# Side-chain replacements in an antibody Fv against acyl carrier protein

The target was an acyl carrier protein from the Terrabacteria group: MKDRILNILKSMDDSVDYVSETKLIDDKVIDSLTLTALISELESEFNIEIDMDDIVPENFNSVDAMTELVERLQDEQ

The starting Fv, with heavy and light chains each numbered sequentially, was: VH: QVQLVQSGAEVKKPGSSVKVSCKASGGTFNRPALSWVRQAPGQGLEWMGGIITTVDMTNYAQKFQGRVTITADESSAYMELSSLRSEDTAVYYCATWVREPGNKRVLYWGQGTLVTVSS VL: DIQMTQSPSTLSASVGDRVTITCRASQNVFRKLAWYQQKPGKAPNLLIYKASNLATGVPSRFSGSGSGTEFTLTISSLQPDDLATYYCQQVGLIWTFGQGTKVEVK

Predicted starting complex, target first:
């Protein structure tokens, strides 16, 4: 799962070391346009629905956080 | 229940700016995302932009990029539209989606703010 | 931006008719689509969310279907109270409305 999320992120910007990054939102590494596209790609890839309440820095600051979010949404939905 | 209360109607001259406010009733503005939508007389709904307060990001419709600024504080959200023209005469709404118990979704609209741009 | 295209722009139907309005998205929006009813001088009212879920208080004659890029709002038996303009909307970090469908009674 984490590798699939990494592939999505790299397809948008391959210059970032996503494995080591823990402040993707807090440091503005991901801007609003990229976040919008990222959410759409995650929903498509994993057949999940990401709600507005899920869009918080805690869920998007790292690949590990995104992996946990996707796993939780798959279990709930 | 969430109620969104907007500032009152305004009459503006071309070239000026307008700032419309939107406040959630019951105190603290606690919505992760809020949008601004306008409707000119006899026209459809037109999204202007929105703010995602939890990630401190704004998105603007391309048509309004450069003229619109959306901000929020702890109590309210604001939409400022600059370089007003007569074509900007419209009712301006704020709106937000809220998740409620039972995985239900509710959309709350403000009451609308008429902005009239005339000489 | 995502574009949302409704058809038809205007339709005329008789009370009791089955009415179908379509909405097409320029890219996959999954099931993140809403339908609204708006009467003159009023803010829009939510009819359908997540493509097919009926909002609280909306009569059961309204239904929604579709996913991906193609969506349909159906009124099974048109009533006089259903005279309005209907909008589809993609719901996400950005919002995109269709241009609207005005429903008139013959």

All structures and effects on binding described here were computed predictions, and none was measured.

1. Light K50R + L93D was predicted to destabilize the complex relative to the starting Fv, the first parent. Light Leu93, in CDR-L3, had rested against target Thr36, Ile39, Met52 and Ile55, whereas aspartate made no lasting contact. In CDR-L2, light Lys50 had only grazed target Glu49 and Asp51, and arginine lost even that. The Fv shifted, and light Lys32 lost its hydrogen bond to the target Ile50 backbone. Putting a carboxylate against a largely hydrophobic patch was the likelier cause, although the two replacements were not separated.

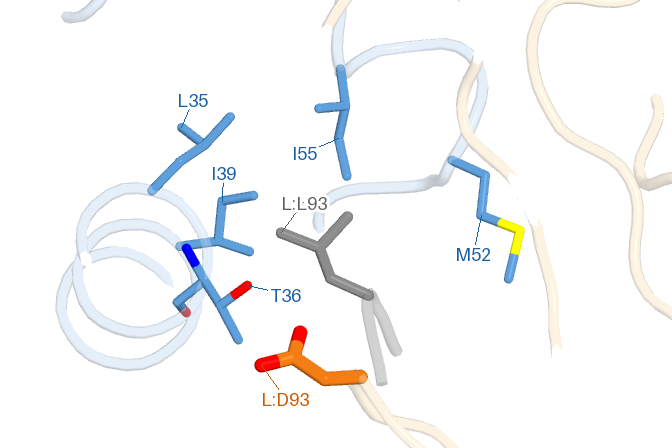
Light L93D is shown near target Thr36, Ile39, Met52 and Ile55, with the old side chain gray, the new one orange and target residues blue. Throughout, dashed lines are the polar contacts of just the one model drawn; the description keeps to bonds found in a majority of the models.

2. With heavy I52E + light N28S, the modelled interface deteriorated. Heavy Ile52, in CDR-H2, had brushed target Ile55, and glutamate made similarly faint contact with Met52 and Ile55. Light position 28 did not engage the target before or after. The contacts explained little, but a charge beside nonpolar side chains may have given up water without finding a compensating partner.

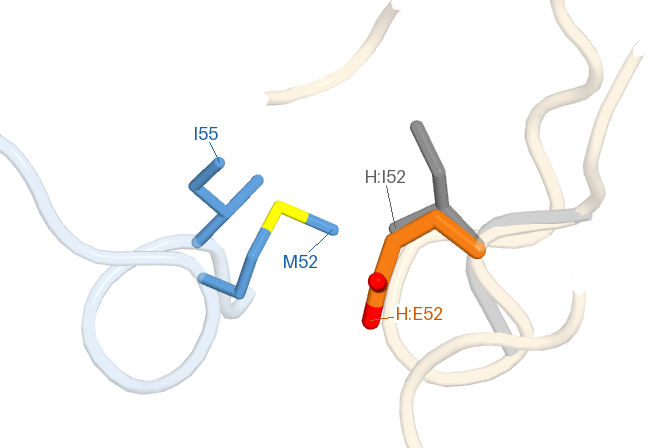
Heavy I52E is shown beside target Met52 and Ile55.

3. Heavy A33L + M57K + N59S was predicted to destabilize the complex. In the parent, heavy Met57 lay against target Asp31, Ser32 and Leu35, heavy Ala33 just reached Met52, and heavy Asn59 skimmed Ser32 and Thr36. The new design could not be placed reliably on the target, so its contacts could not be read. Lysine may have been a poor substitute for methionine beside target Leu35, but any of the replacements could have been responsible.

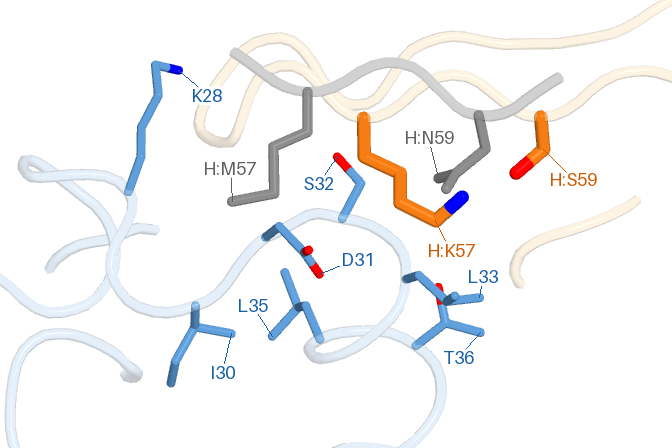
Heavy M57K + N59S is shown with target Asp31, Ser32, Leu35 and Thr36.

4. The modelled interface also deteriorated with heavy T54V + light K50I. Heavy Thr54, in CDR-H2, had hydrogen-bonded to the backbone of target Ile55 and leaned on Val56. Valine is similar in shape but lacks the hydroxyl, and it met Pro57 instead. Light Ile50 was only marginally in touch with target Glu76, far from the lysine's former neighbours. As the Fv moved, heavy Val55 lost target Ile25, Val56 and Pro57, and heavy Arg99 and Arg105 approached the similarly charged target Arg72. Losing either polar group could have loosened the original orientation.

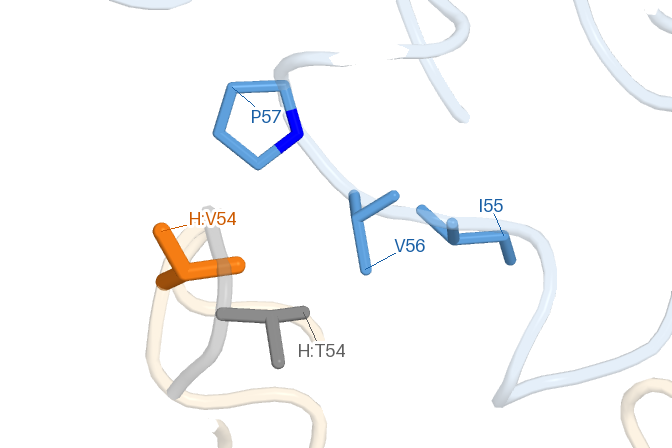
Heavy T54V is shown beside target Ile55, Val56 and Pro57.

5. Heavy M57V + N59D + R105L gave a complex predicted to be less stable. The shorter valine at heavy 57 kept target Ser32 and Leu35 but no longer reached Asp31, and heavy Asp59 only brushed Thr36. In CDR-H3, heavy Leu105 exchanged the arginine's salt bridge with target Asp51 for packing against Met52 and Asp53. Together the replacements removed a positive charge and added a negative one, which probably suited this acidic target poorly.

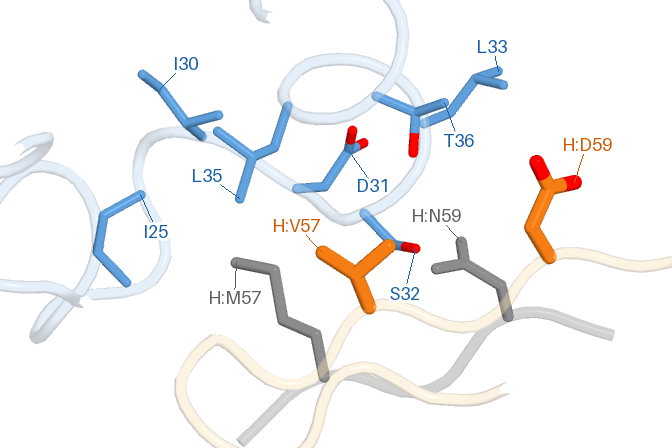
Heavy M57V + N59D is shown near target Asp31, Ser32, Leu35 and Thr36.

6. Light V91L left the predicted stability essentially unchanged, and the parent was kept. Neither side chain at this CDR-L3 position held a contact with the target, so the extra carbon apparently had nothing to contribute.

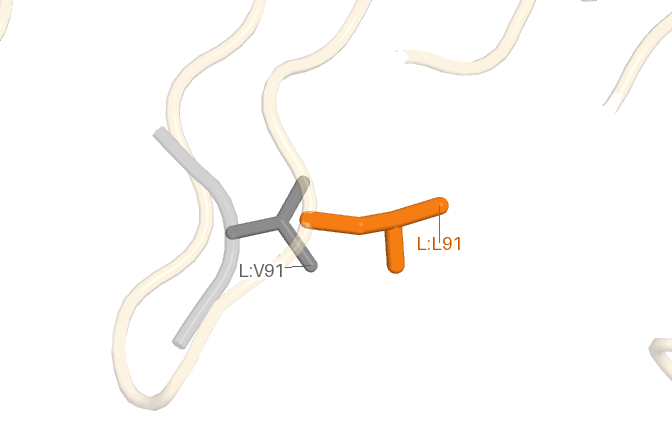
Light V91L is shown, with no target residue near enough to draw.

7. Heavy V55I made no appreciable difference to the modelled interface and was not retained. Like valine, isoleucine at this CDR-H2 position nestled among target Ile25, Ile55, Val56 and Pro57, and a hydrogen bond appeared between heavy Asn59 and target Ser32. This hydrophobic site seemed to accept either branched side chain without rewarding the larger one.

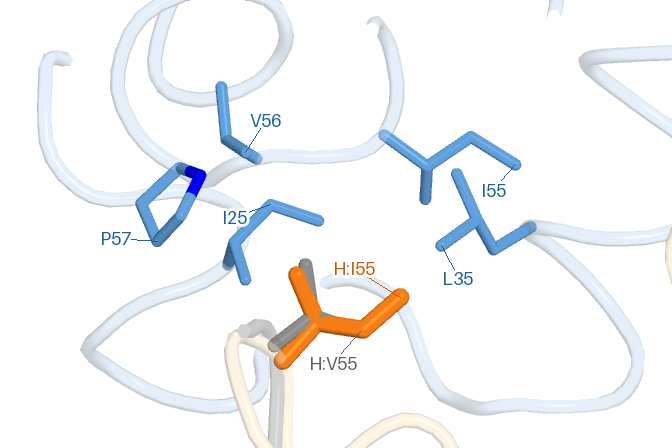
Heavy V55I is shown among target Ile25, Ile55, Val56 and Pro57.

8. For heavy T54R + T58A + W97L, predicted stability stayed about level, so the parent remained. Heavy Arg54 gave up the threonine's backbone hydrogen bond, but lay along target Val56 and Pro57 and formed a salt bridge with Glu58. Heavy Ala58 lost the backbone hydrogen bond that threonine had made to target Ser32, and heavy position 97 stayed out of contact. Elsewhere, light Phe30 parted from target Glu43, and heavy Arg99 neared target Arg72. Gains and losses may have cancelled.

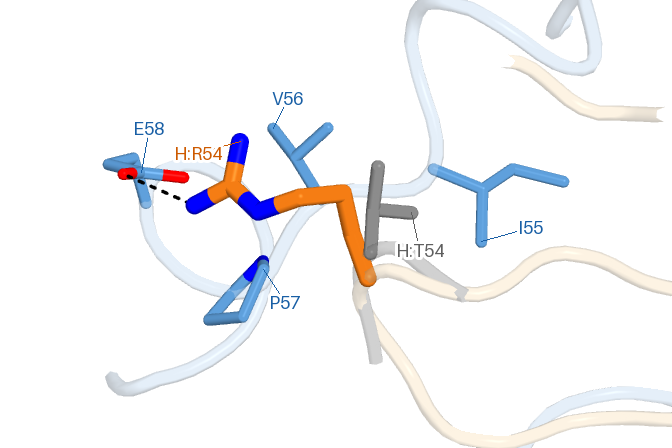
Heavy T54R is shown with target Val56, Pro57 and Glu58.

9. Heavy V55P was predicted to destabilize the complex. Proline kept target Ile25 and picked up Leu35, but lost Ile55, Val56 and Pro57. Its neighbours suffered too: heavy Thr54 lost its hydrogen bond to the target Ile55 backbone, and heavy Asp56 its salt bridge with target Lys28. Because proline restricts the backbone, it probably reshaped the tip of CDR-H2. Set beside design 7, this suggested that hydrophobicity alone was not enough here.

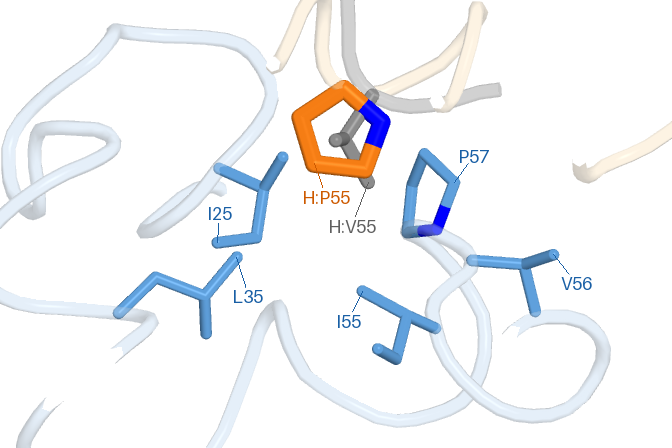
Heavy V55P is shown with target Ile25, Leu35, Ile55, Val56 and Pro57.

10. Heavy R105Y was predicted to stabilize the complex, and this design became the parent. The arginine's salt bridge with target Asp51 gave way to tyrosine packing against the same residue, while heavy Val55 gained a backbone hydrogen bond to target Lys28. As a lone replacement, it could be credited with the gain. An exposed salt bridge often contributes little because water competes for both charges, and a rigid ring may have covered this surface better. Leucine here, in design 5, had been confounded by other replacements.

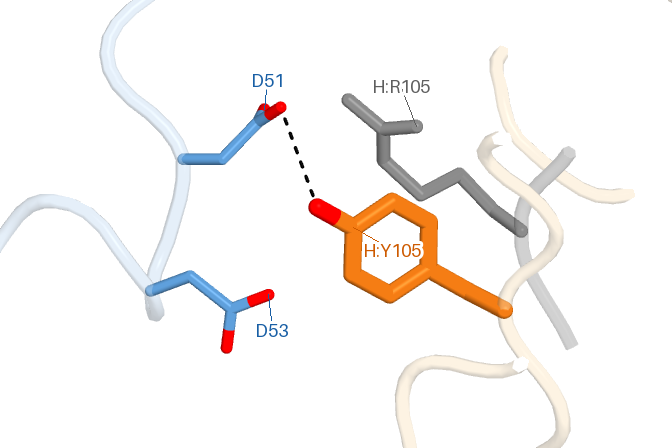
Heavy R105Y is shown beside target Asp51 and Asp53.

11. With heavy A33M + T54R, the modelled interface improved, and both replacements were carried forward. In CDR-H1, heavy Met33 settled against target Met52, which alanine had scarcely reached. Heavy Pro32 joined it there as heavy Ile52 withdrew. Heavy Arg54 again gave up the hydrogen bond to the target Ile55 backbone and kept Val56, but this time paired with Asp53 rather than Glu58. Fuller burial of target Met52 and the new salt bridge were both plausible contributors. Neither was isolated, and the same arginine had brought no net gain among the replacements of design 8.

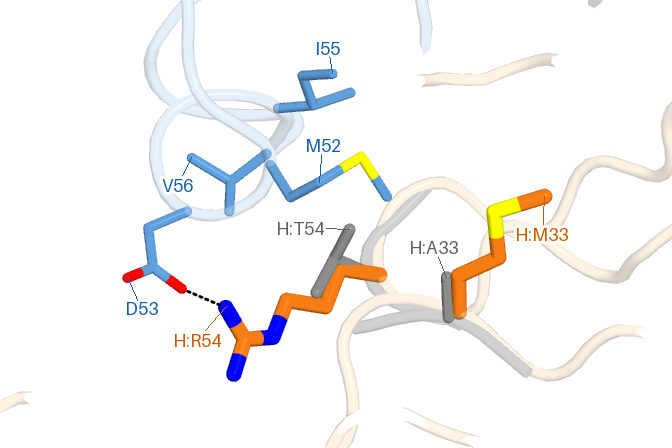
Heavy A33M + T54R is shown with target Met52, Asp53, Ile55 and Val56.

12. Light F30L + R31H + W95Q was predicted to stabilize the complex further and supplied the next parent. In CDR-L1, light Phe30 had by now spread across target Glu43, Asn47, Ile48 and Glu49, and leucine retained only the glutamates. Light His31 preserved the arginine's backbone hydrogen bond to target Glu49, adding side-chain hydrogen bonding and packing with that residue. Light position 95 remained away from the target. Meanwhile, heavy Trp97 reached target Met52 and heavy Tyr105 hydrogen-bonded to Asp51, although heavy Met57 lost Ile25 and heavy Asn59 lost Thr36. The closer fit around target Glu49 offered one explanation, but indirect effects of the other replacements could not be excluded.

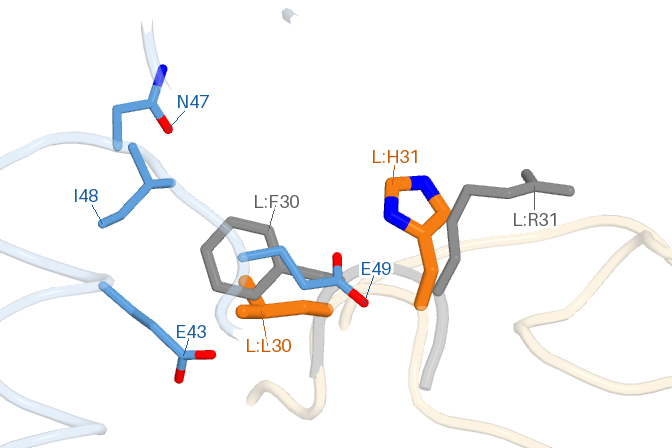
Light F30L + R31H is shown along target Glu43, Asn47, Ile48 and Glu49.

13. The modelled interface deteriorated with heavy L34V + I52L + W97L. Heavy position 34 had no target contact either way, and heavy Leu52 met target Ile55 as isoleucine had. Heavy Leu97, however, fell short of target Met52, and heavy Tyr105 lost its packing against Asp51 and Met52 and its hydrogen bond to the Asp53 backbone. Light Leu93 moved against target Met52. The tryptophan may have supported this CDR-H3 arrangement, which would explain why its removal seemed tolerable in design 8, before it touched the target.

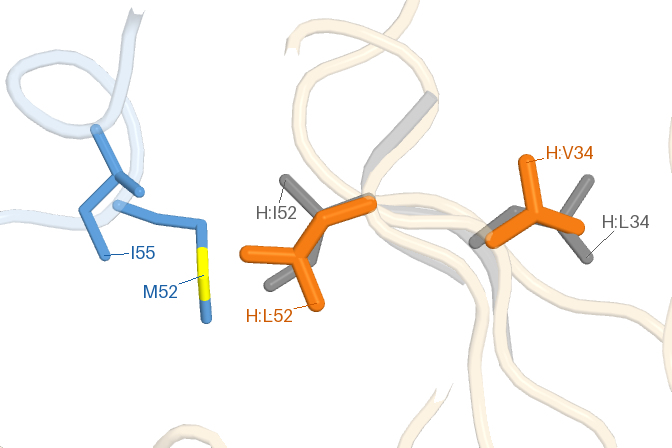
Heavy L34V + I52L is shown near target Met52 and Ile55.

14. Heavy M57H + light L30N + K32Y was predicted to destabilize the complex severely. Light Lys32 had formed a salt bridge with target Glu43, lain against Glu49 and hydrogen-bonded to the Ile50 backbone. Tyrosine kept that backbone bond, hydrogen-bonded to Glu43 and pressed against Ile39, Ile50, Met52 and Ile55, but the whole Fv was displaced. Light Asn30 left the target glutamates for the Thr36 backbone, and heavy His57 left target Asp31, Ser32 and Leu35 for Pro57. Heavy Pro32 and Met33 lost target Met52, and heavy Arg54 switched from Asp53 to Glu58. A well-surrounded new side chain apparently could not make up for dislodging both chains.

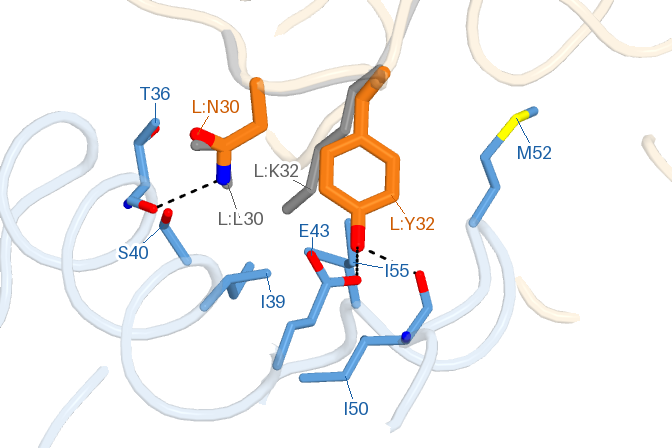
Light L30N + K32Y is shown with target Thr36, Ile39, Glu43, Ile50, Met52 and Ile55, with the old binder superimposed on the new pose.

15. Heavy R54S + R99E + Y105E lowered the predicted stability. Heavy Ser54 restored the hydrogen bond to the target Ile55 backbone but gave up Val56 and the salt bridge with Asp53. Heavy Arg99 had also paired with target Asp53, and heavy Tyr105 had engaged Asp51, Met52 and the Asp53 backbone. Both new glutamates instead sat near the negative charge of Asp53, and heavy Trp97 lost target Met52. Turning attraction into repulsion at this acidic patch was the most likely cause.

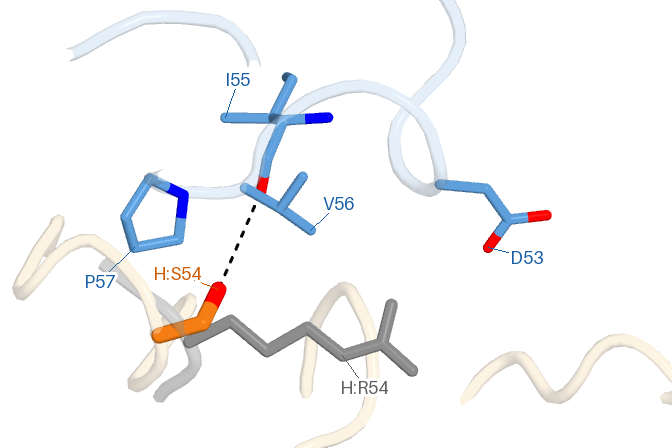
Heavy R54S is shown near target Asp53, Ile55 and Val56.

16. Light G92N was predicted to be roughly neutral and was not kept. Although it adjoined light Leu93 in CDR-L3, neither glycine nor asparagine made a persistent contact with the target.

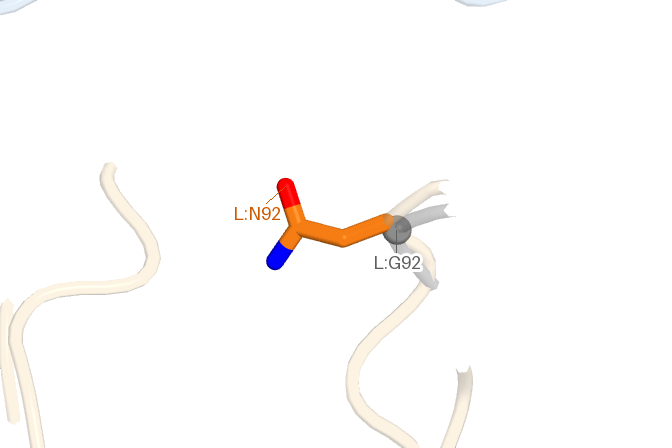
Light G92N is shown, with no target residue within drawing distance.

The best Fv overall was design 12, which carried heavy A33M + T54R + R105Y and light F30L + R31H + W95Q. Its interface was modelled with confidence, and its complex was predicted to be far more stable than the starting one.

Its sequence was: VH: QVQLVQSGAEVKKPGSSVKVSCKASGGTFNRPMLSWVRQAPGQGLEWMGGIITRVDMTNYAQKFQGRVTITADESSAYMELSSLRSEDTAVYYCATWVREPGNKYVLYWGQGTLVTVSS VL: DIQMTQSPSTLSASVGDRVTITCRASQNVLHKLAWYQQKPGKAPNLLIYKASNLATGVPSRFSGSGSGTEFTLTISSLQPDDLATYYCQQVGLIQTFGQGTKVEVK

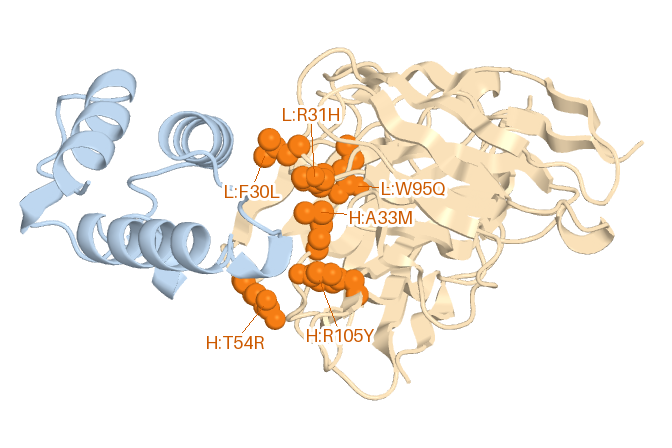
The final complex is shown with the target pale blue, the binder pale orange and side chains that differ from the start as orange spheres.

The predictions favored nonpolar cover for the target's hydrophobic residues. Heavy Pro32, Met33, Trp97 and Tyr105 surrounded target Met52, heavy Ile52 met Ile55, and light Leu93 lay against Thr36 and Ile55. Heavy position 55 suited valine or isoleucine among target Ile25, Ile55, Val56 and Pro57. Heavy Met57 reached across target Asp31, Ser32 and Leu35, and every design that replaced it fared worse, though always with other replacements present.

At the acidic residues, the predictions favored positive or hydrogen-bonding partners: heavy Arg54 and Arg99 for target Asp53, light Lys32 for Glu43, light His31 for Glu49 and light Lys50 for Asp51. Tyrosine in place of arginine at heavy 105, also facing Asp51, was the only gain traced to a single replacement. A binder carboxylate had a clear role at heavy Asp56, opposite target Lys28. The predictions disfavored proline at heavy 55 and, with less certainty because the replacements came in groups, new carboxylates beside the hydrophobic patch or target Asp53, a smaller side chain at heavy 97, and the loss of light Lys32 or Lys50.